A helical minibinder against the strand face of a DUF4783 protein

A phenylalanine on a run of strands, flanked by a methionine and a tyrosine, marked the site on the target, a DUF4783 domain-containing protein from the Bacteroidota/Chlorobiota group. All structures and binding outcomes here came from computation, not measurement.

Target sequence: MSVPKSLVVLLVIGIGGAPSVGRGQPADSTASGPGSTIEDTSAVARRVATAFAEGNARRLLTPSADRVEISLFGNRTFYSSSQAVYVLREFFRRHPSGRFAVGDVMEAGTSFFVRGEYEEARMARRHHVYVRLDQPQGKDLWNLHEVRIEHAAK

Starting binder: MPRRERRRRLEEAERELLRFIDELEQLLAKYYFLNPGIDKKEFKELMREVRELKREVREFFKRFLRR

Structure prediction before any mutation:
Amino acid sequence: MSVPKSLVVLLVIGIGGAPSVGRGQPADSTASGPGSTIEDTSAVARRVATAFAEGNARRLLTPSADRVEISLFGNRTFYSSSQAVYVLREFFRRHPSGRFAVGDVMEAGTSFFVRGEYEEARMARRHHVYVRLDQPQGKDLWNLHEVRIEHAAK
Amino acid sequence: MPRRERRRRLEEAERELLRFIDELEQLLAKYYFLNPGIDKKEFKELMREVRELKREVREFFKRFLRR
Repeated sequence: MSVPKSLVVLLVIGIGGAPSVGRGQPADSTASGPGSTIEDTSAVARRVATAFAEGNARRLLTPSADRVEISLFGNRTFYSSSQAVYVLREFFRRHPSGRFAVGDVMEAGTSFFVRGEYEEARMARRHHVYVRLDQPQGKDLWNLHEVRIEHAAK
Repeated sequence: MPRRERRRRLEEAERELLRFIDELEQLLAKYYFLNPGIDKKEFKELMREVRELKREVREFFKRFLRR
């Protein structure tokens, strides 16, 4: 059977406001990898959840991309991996962790996405958290690439 | 058209198409994850169809590269 062409048309019509960002890397080098271990997607989600629940920037960013996009309340900047650690440590210092609840996770293409809610310990303020990790070609680890934190409007 | 040139062109076409589908998959997922009002069930169905398309593309090219 041929490829369903109606699906392609629906994709084009249905996503009118899509941002131009989110470019994936070229897939698939045929490396039979020296390690037999690939980071489990459950483990990736647990890494993100634990890091936010503990307020642990280093856990979140080990490993990370060389350049990490961080958006805190609309202020978007690209950082080196070491700078990103300091930025998120400052965030956790100003917004001490009470809990983190995972809302959704998904592997798509070469990326892994996490959405959740971060609740501050003292003020019970809630923030929406979005995280993207990428698995580099020929690697078996998920590098943190993007973090966005926004106020929850409630 | 020489067989090895045709094979090379087919392999390149497959690689480009799969890369485009991967990029589409990532874009759709990012849009969903940044927009909480999007219906989860309908989105998951859409992603399932995109993944099926990727699988069908691989199978299509496998037939032509098989001889």

The binder had two helices and 67 residues. Higher residue numbers belong to the target, and lower ones to the binder unless stated otherwise. The first helix ran from the target's G109 loop across F113 toward Y130, while the second lay by M106. Each variant was compared with the incumbent, the best design up to that point.

The first variant was L24Q+K30M+L34F. L24 grazed the target's L11, K30 lay on F113 and paired with E146, and L34 rested on Y130 and R148. It ranked far worse. Q24 leaned on the target's L11 and F34 kept the leucine's partners, but M30 could not form the salt bridge, a plausible part of the cost.

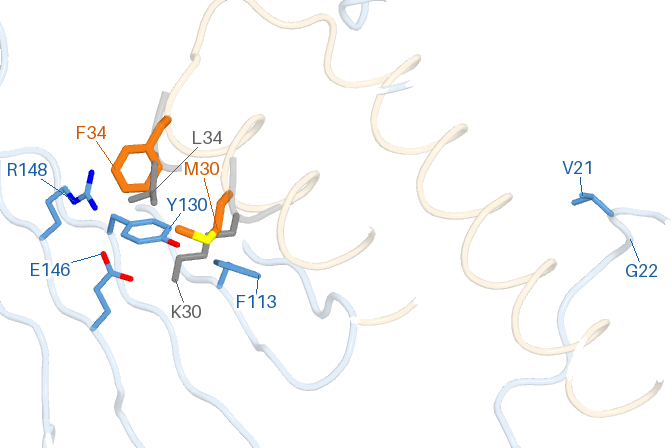
K30M and L34F near F113, Y130, E146 and R148, with old side chains gray, new ones orange and target residues blue. Here and below, any dashes link polar atoms that lie close in one sampled model; a bond that most other predictions lack is treated as absent in the text.

In E25M+Q26E+K40R, E25 had touched A108 and hydrogen-bonded to the G109 backbone, Q26 had met G109 and S111, and K40 had paired with D104. Predicted affinity was about the same. M25 lost its hydrogen bond and E26 sat near the like-charged D134, while R40 preserved the salt bridge.

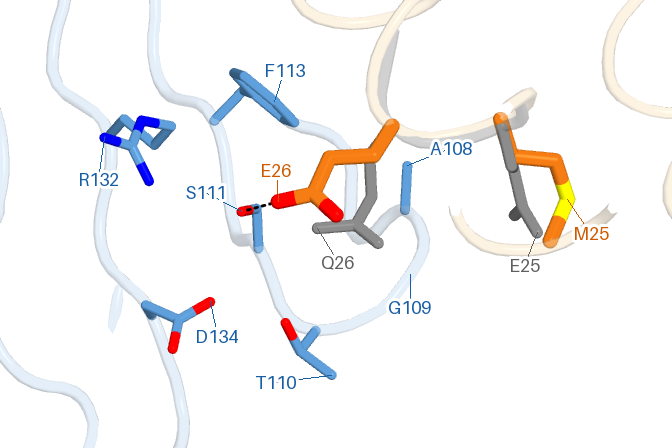
Q26E and E25M near A108, G109, S111 and D134.

E23D+L34F+R51K altered E23, which had no steady target contact, L34 on Y130 and R148, and R51, which bonded to the E107 backbone. The set was predicted to be harmful. K51 kept that bond and F34 added E146, but F33 lost its backbone hydrogen bond to R115. The larger ring may have displaced its neighbor.

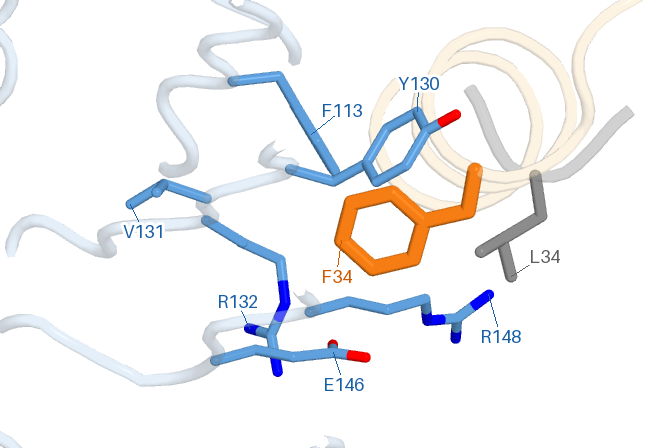
L34F beside Y130, E146 and R148.

L24I+E25K+E49L replaced L24 by the target's L11, E25 on A108 and G109, and the noncontacting E49. Predicted affinity was lower. K25 only brushed A108, and the K44–D104 and R51–E107 links disappeared. Since M25 had lost the G109 bond without evident cost, these wider losses may have mattered more.

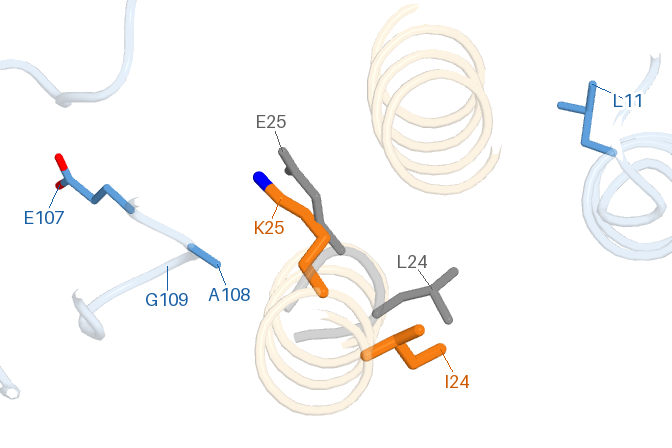
E25K and L24I with the target's L11, A108 and G109.

L27I+K44M changed L27, which lacked a steady contact, and K44, which paired with D104 and lay against M106. This variant ranked better and became the incumbent. M44 stayed on M106 without the salt bridge, M47 loosened its contact there, and I27 remained off the target. A nonpolar neighbor may suit M106, especially with K40 available for D104, though neither substitution was tested alone.

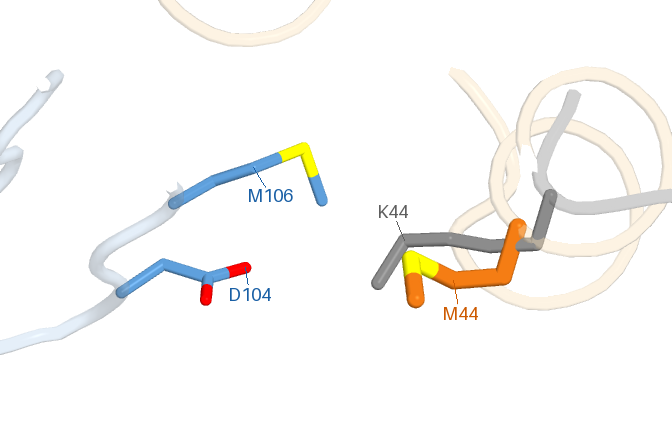
K44M beside D104 and M106.

Next came R9S+D22F, at R9, away from the interface, and D22, against G109. The pair was computed to be unfavorable. F22 still met G109 and S9 gained no partner, so the contacts left the decline unexplained.

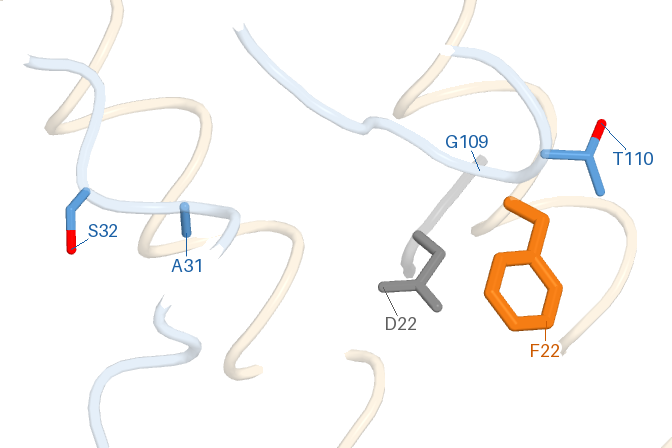
D22F near G109 and T110.

R9W+R15T+F33K combined two noncontacting arginines with F33, which touched D104, V105, M106, F113, V114, R115 and Y130 and made a backbone hydrogen bond to R115. Predicted affinity was far lower, and the binder could not be placed with confidence. Putting a charge where a ring had covered largely nonpolar surface was the likeliest cause.

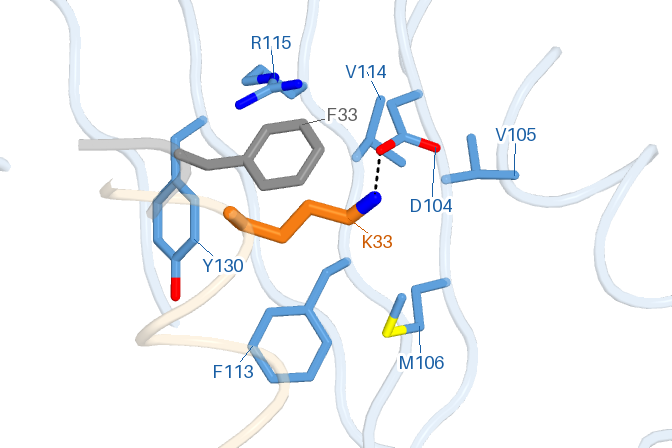
F33K with M106, F113, R115 and Y130.

K30R+L46M exchanged the lysine on F113 and E146, plus a leucine with no lasting target contact. It was predicted to be harmless. R30 retained both partners, suggesting that either long cation could serve, although it lay near the positive R132 and R148.

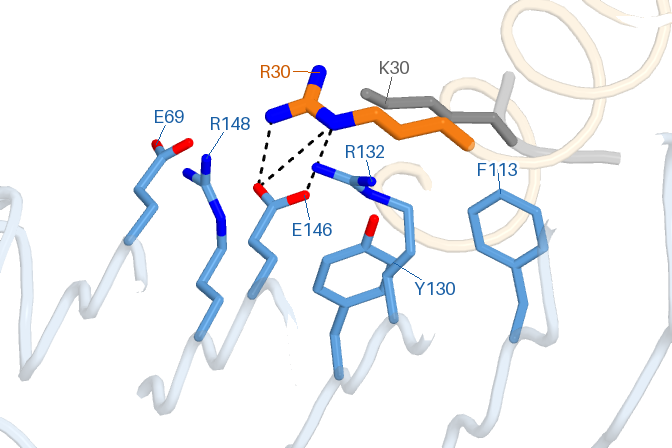
K30R among F113, R132, E146 and R148.

E12I+L34E+K40Y involved the noncontacting E12, L34 on Y130 and R148, and K40, the partner of D104. It ranked worse. E34 formed a salt bridge with R148 but left Y130 and approached the negative E146, while Y40 gave up D104. The new ion pair apparently did not repay those losses.

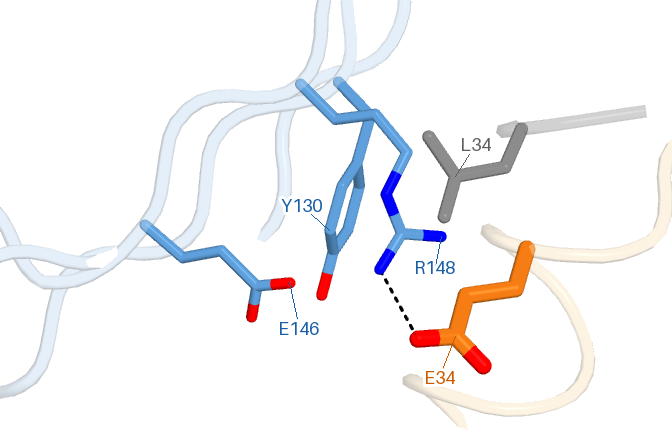
L34E near Y130, E146 and R148.

E12D+F33L shortened the off-interface E12 and replaced the ring seated among M106, F113, R115 and Y130. Predicted affinity fell. L33 kept the backbone bond but packed only against F113 and Y130, and Y32 lost its hydrogen bonds to D104 and R115. Leucine probably filled too little of the site.

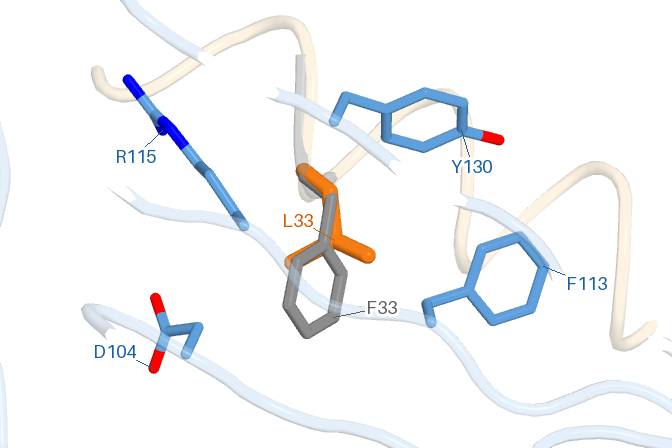
F33L with D104, F113, R115 and Y130.

E11R+E16T changed two first-helix glutamates without steady target partners. The ranking hardly moved. Neither replacement engaged the target, consistent with this stretch lying outside the interface.

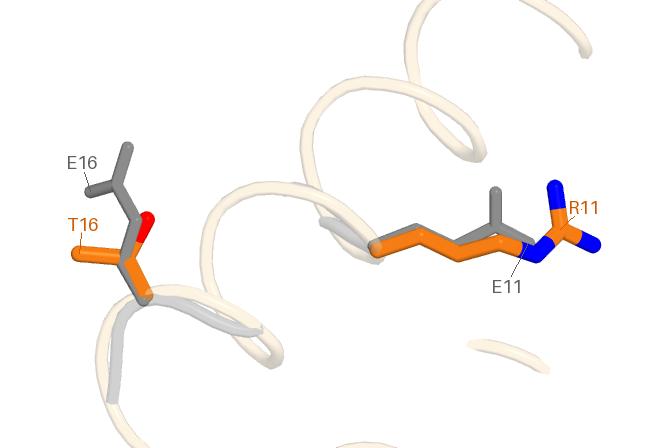
E16T and E11R, with no target residue close enough to draw.

F33I+E45A again replaced the ring between M106 and Y130, along with the noncontacting E45. The pair was predicted to be very harmful. I33 kept all the ring's partners except V114, yet the binder shifted, breaking hydrogen bonds from E25 to the G109 backbone and from Q26 to the T110 backbone. A branched side chain seemed unable to seat the helix as the flat ring had.

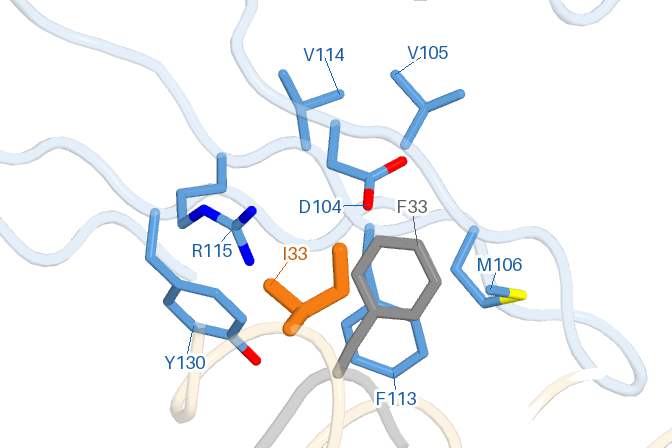
F33I among M106, F113, V114, R115 and Y130.

E5L+R9P+A29I altered two residues clear of the target and A29, which sat against F113. It ranked far worse. I29 reached M106 as well, but the same two bonds to the G109 loop broke. Extra bulk may have pushed the helix aside, and proline could also have disturbed its first turns.

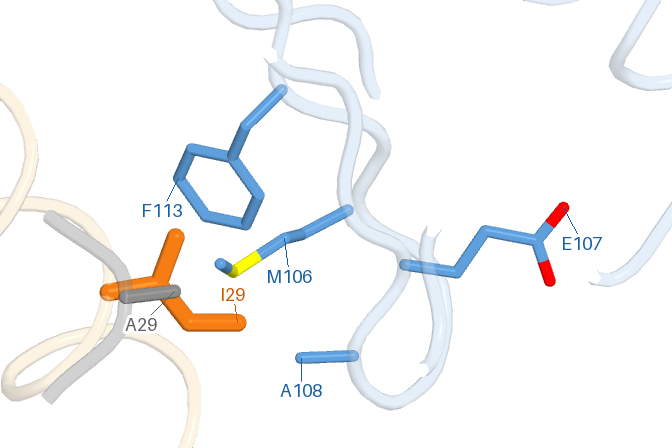
A29I beside M106 and F113.

In R15Y+L53I, R15 had no steady partner and L53 had skimmed the target's V8. The change was computed to be neutral. Y15 grazed Q137 and I53 had no lasting contact, an exchange probably too marginal to matter.

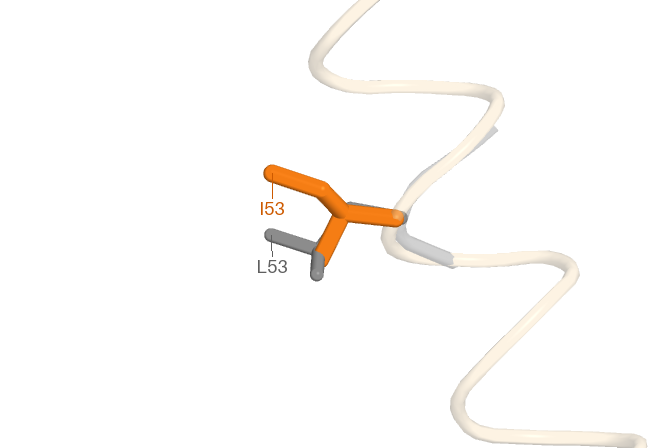
L53I, with no target residue near enough to draw.

Q26E+Y31A replaced Q26, which hydrogen-bonded to T110 and rested on S111, and the noncontacting Y31. Predicted affinity was essentially unchanged. E26 preserved the T110 bonds despite the nearby D134, suggesting that hydrogen bonding counted for more than charge there.

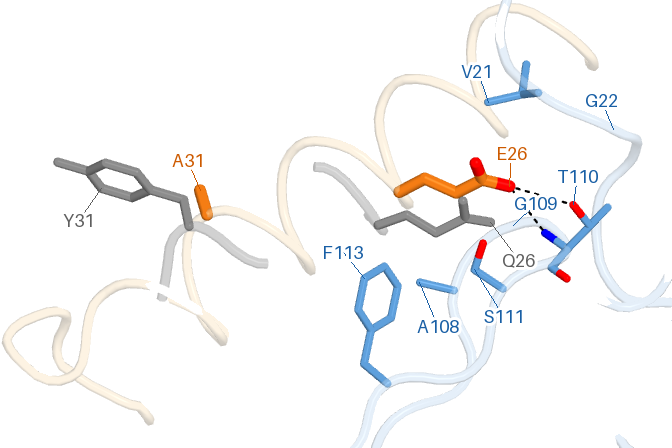
Q26E and Y31A with G109, T110 and S111.

D22G+K30R removed the side chain against G109 and revisited the lysine on F113 and E146. It ranked level with the incumbent. G22 only brushed G109 and E25 stopped packing there, while R30 again held the salt bridge. The aspartate therefore appeared dispensable.

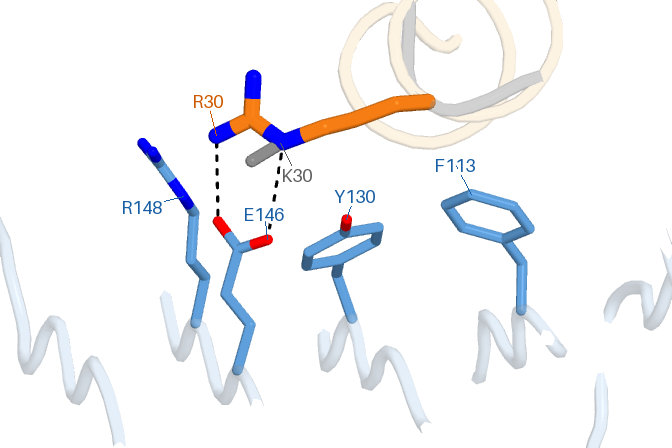
K30R with F113, Y130, E146 and R148.

D22N+L24E+M47I changed D22 on G109, L24, now without a steady contact, and M47, in light contact with M106. The set was predicted to be helpful and became the incumbent. N22 stayed on G109, E24 grazed the target's L10, and I47 only skimmed M106. These similar contacts neither explained the gain nor singled out a substitution.

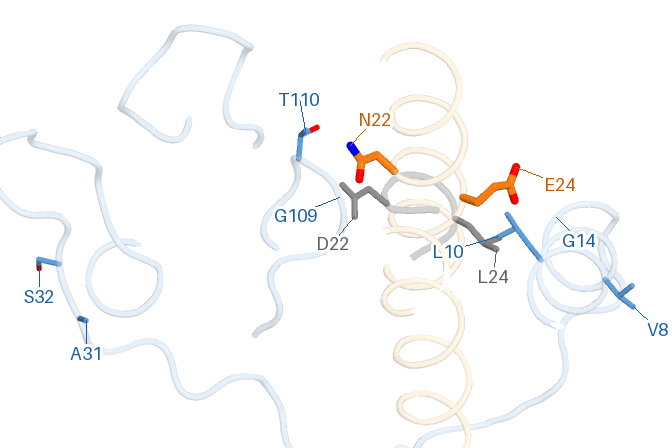
D22N and L24E near the target's L10, G109 and T110.

I21L+R63E altered one noncontacting residue in each helix. Predicted affinity stayed about level. Neither new side chain engaged the target, and K30 lost a contact with Y130 at no apparent cost.

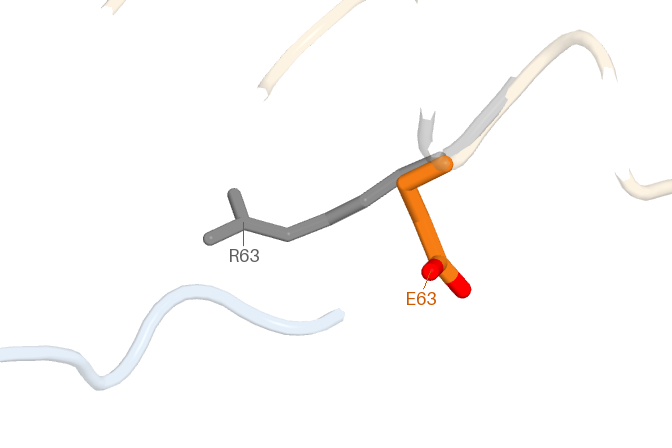
R63E, with no target residue close enough to draw.

The best design overall carried D22N+L24E+L27I+K44M+M47I. It ranked better than the start, and its interface was predicted with confidence.

Final binder: MPRRERRRRLEEAERELLRFINEEEQILAKYYFLNPGIDKKEFMELIREVRELKREVREFFKRFLRR

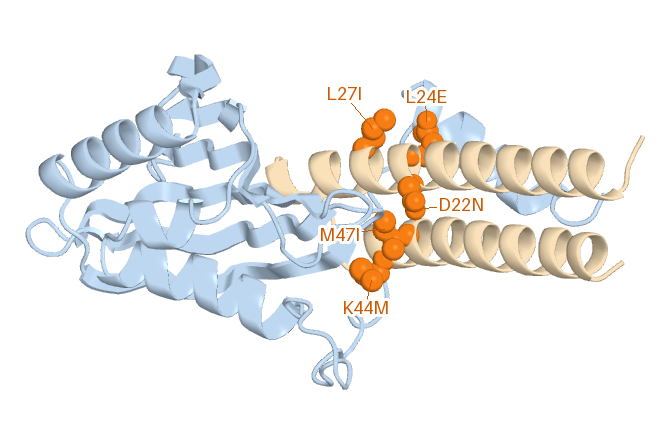
The final complex, with the target pale blue, the binder pale orange and side chains that differ from the start as orange spheres.

The predictions favored phenylalanine at binder position 33, spanning M106, F113, R115 and Y130, with Y32 hydrogen-bonding to D104 and R115 beside it. They favored a small residue at 29 against F113, lysine or arginine at 30 for E146, and leucine at 34 on Y130. On the other side, the preferred design placed F43 and M44 against M106, a cation at 40 by D104, and R51 on the E107 backbone. At the G109 loop it used N22 and hydrogen bonds from E25 and Q26, where several replacements were tolerated.

The computed results argued most consistently against replacing F33, as lysine, leucine and isoleucine variants all ranked lower. They also disfavored variants with bulk at 22 or 29, phenylalanine or glutamate at 34, or no positive charge at 30 or 40, though each of those substitutions came with others that may have shared the blame.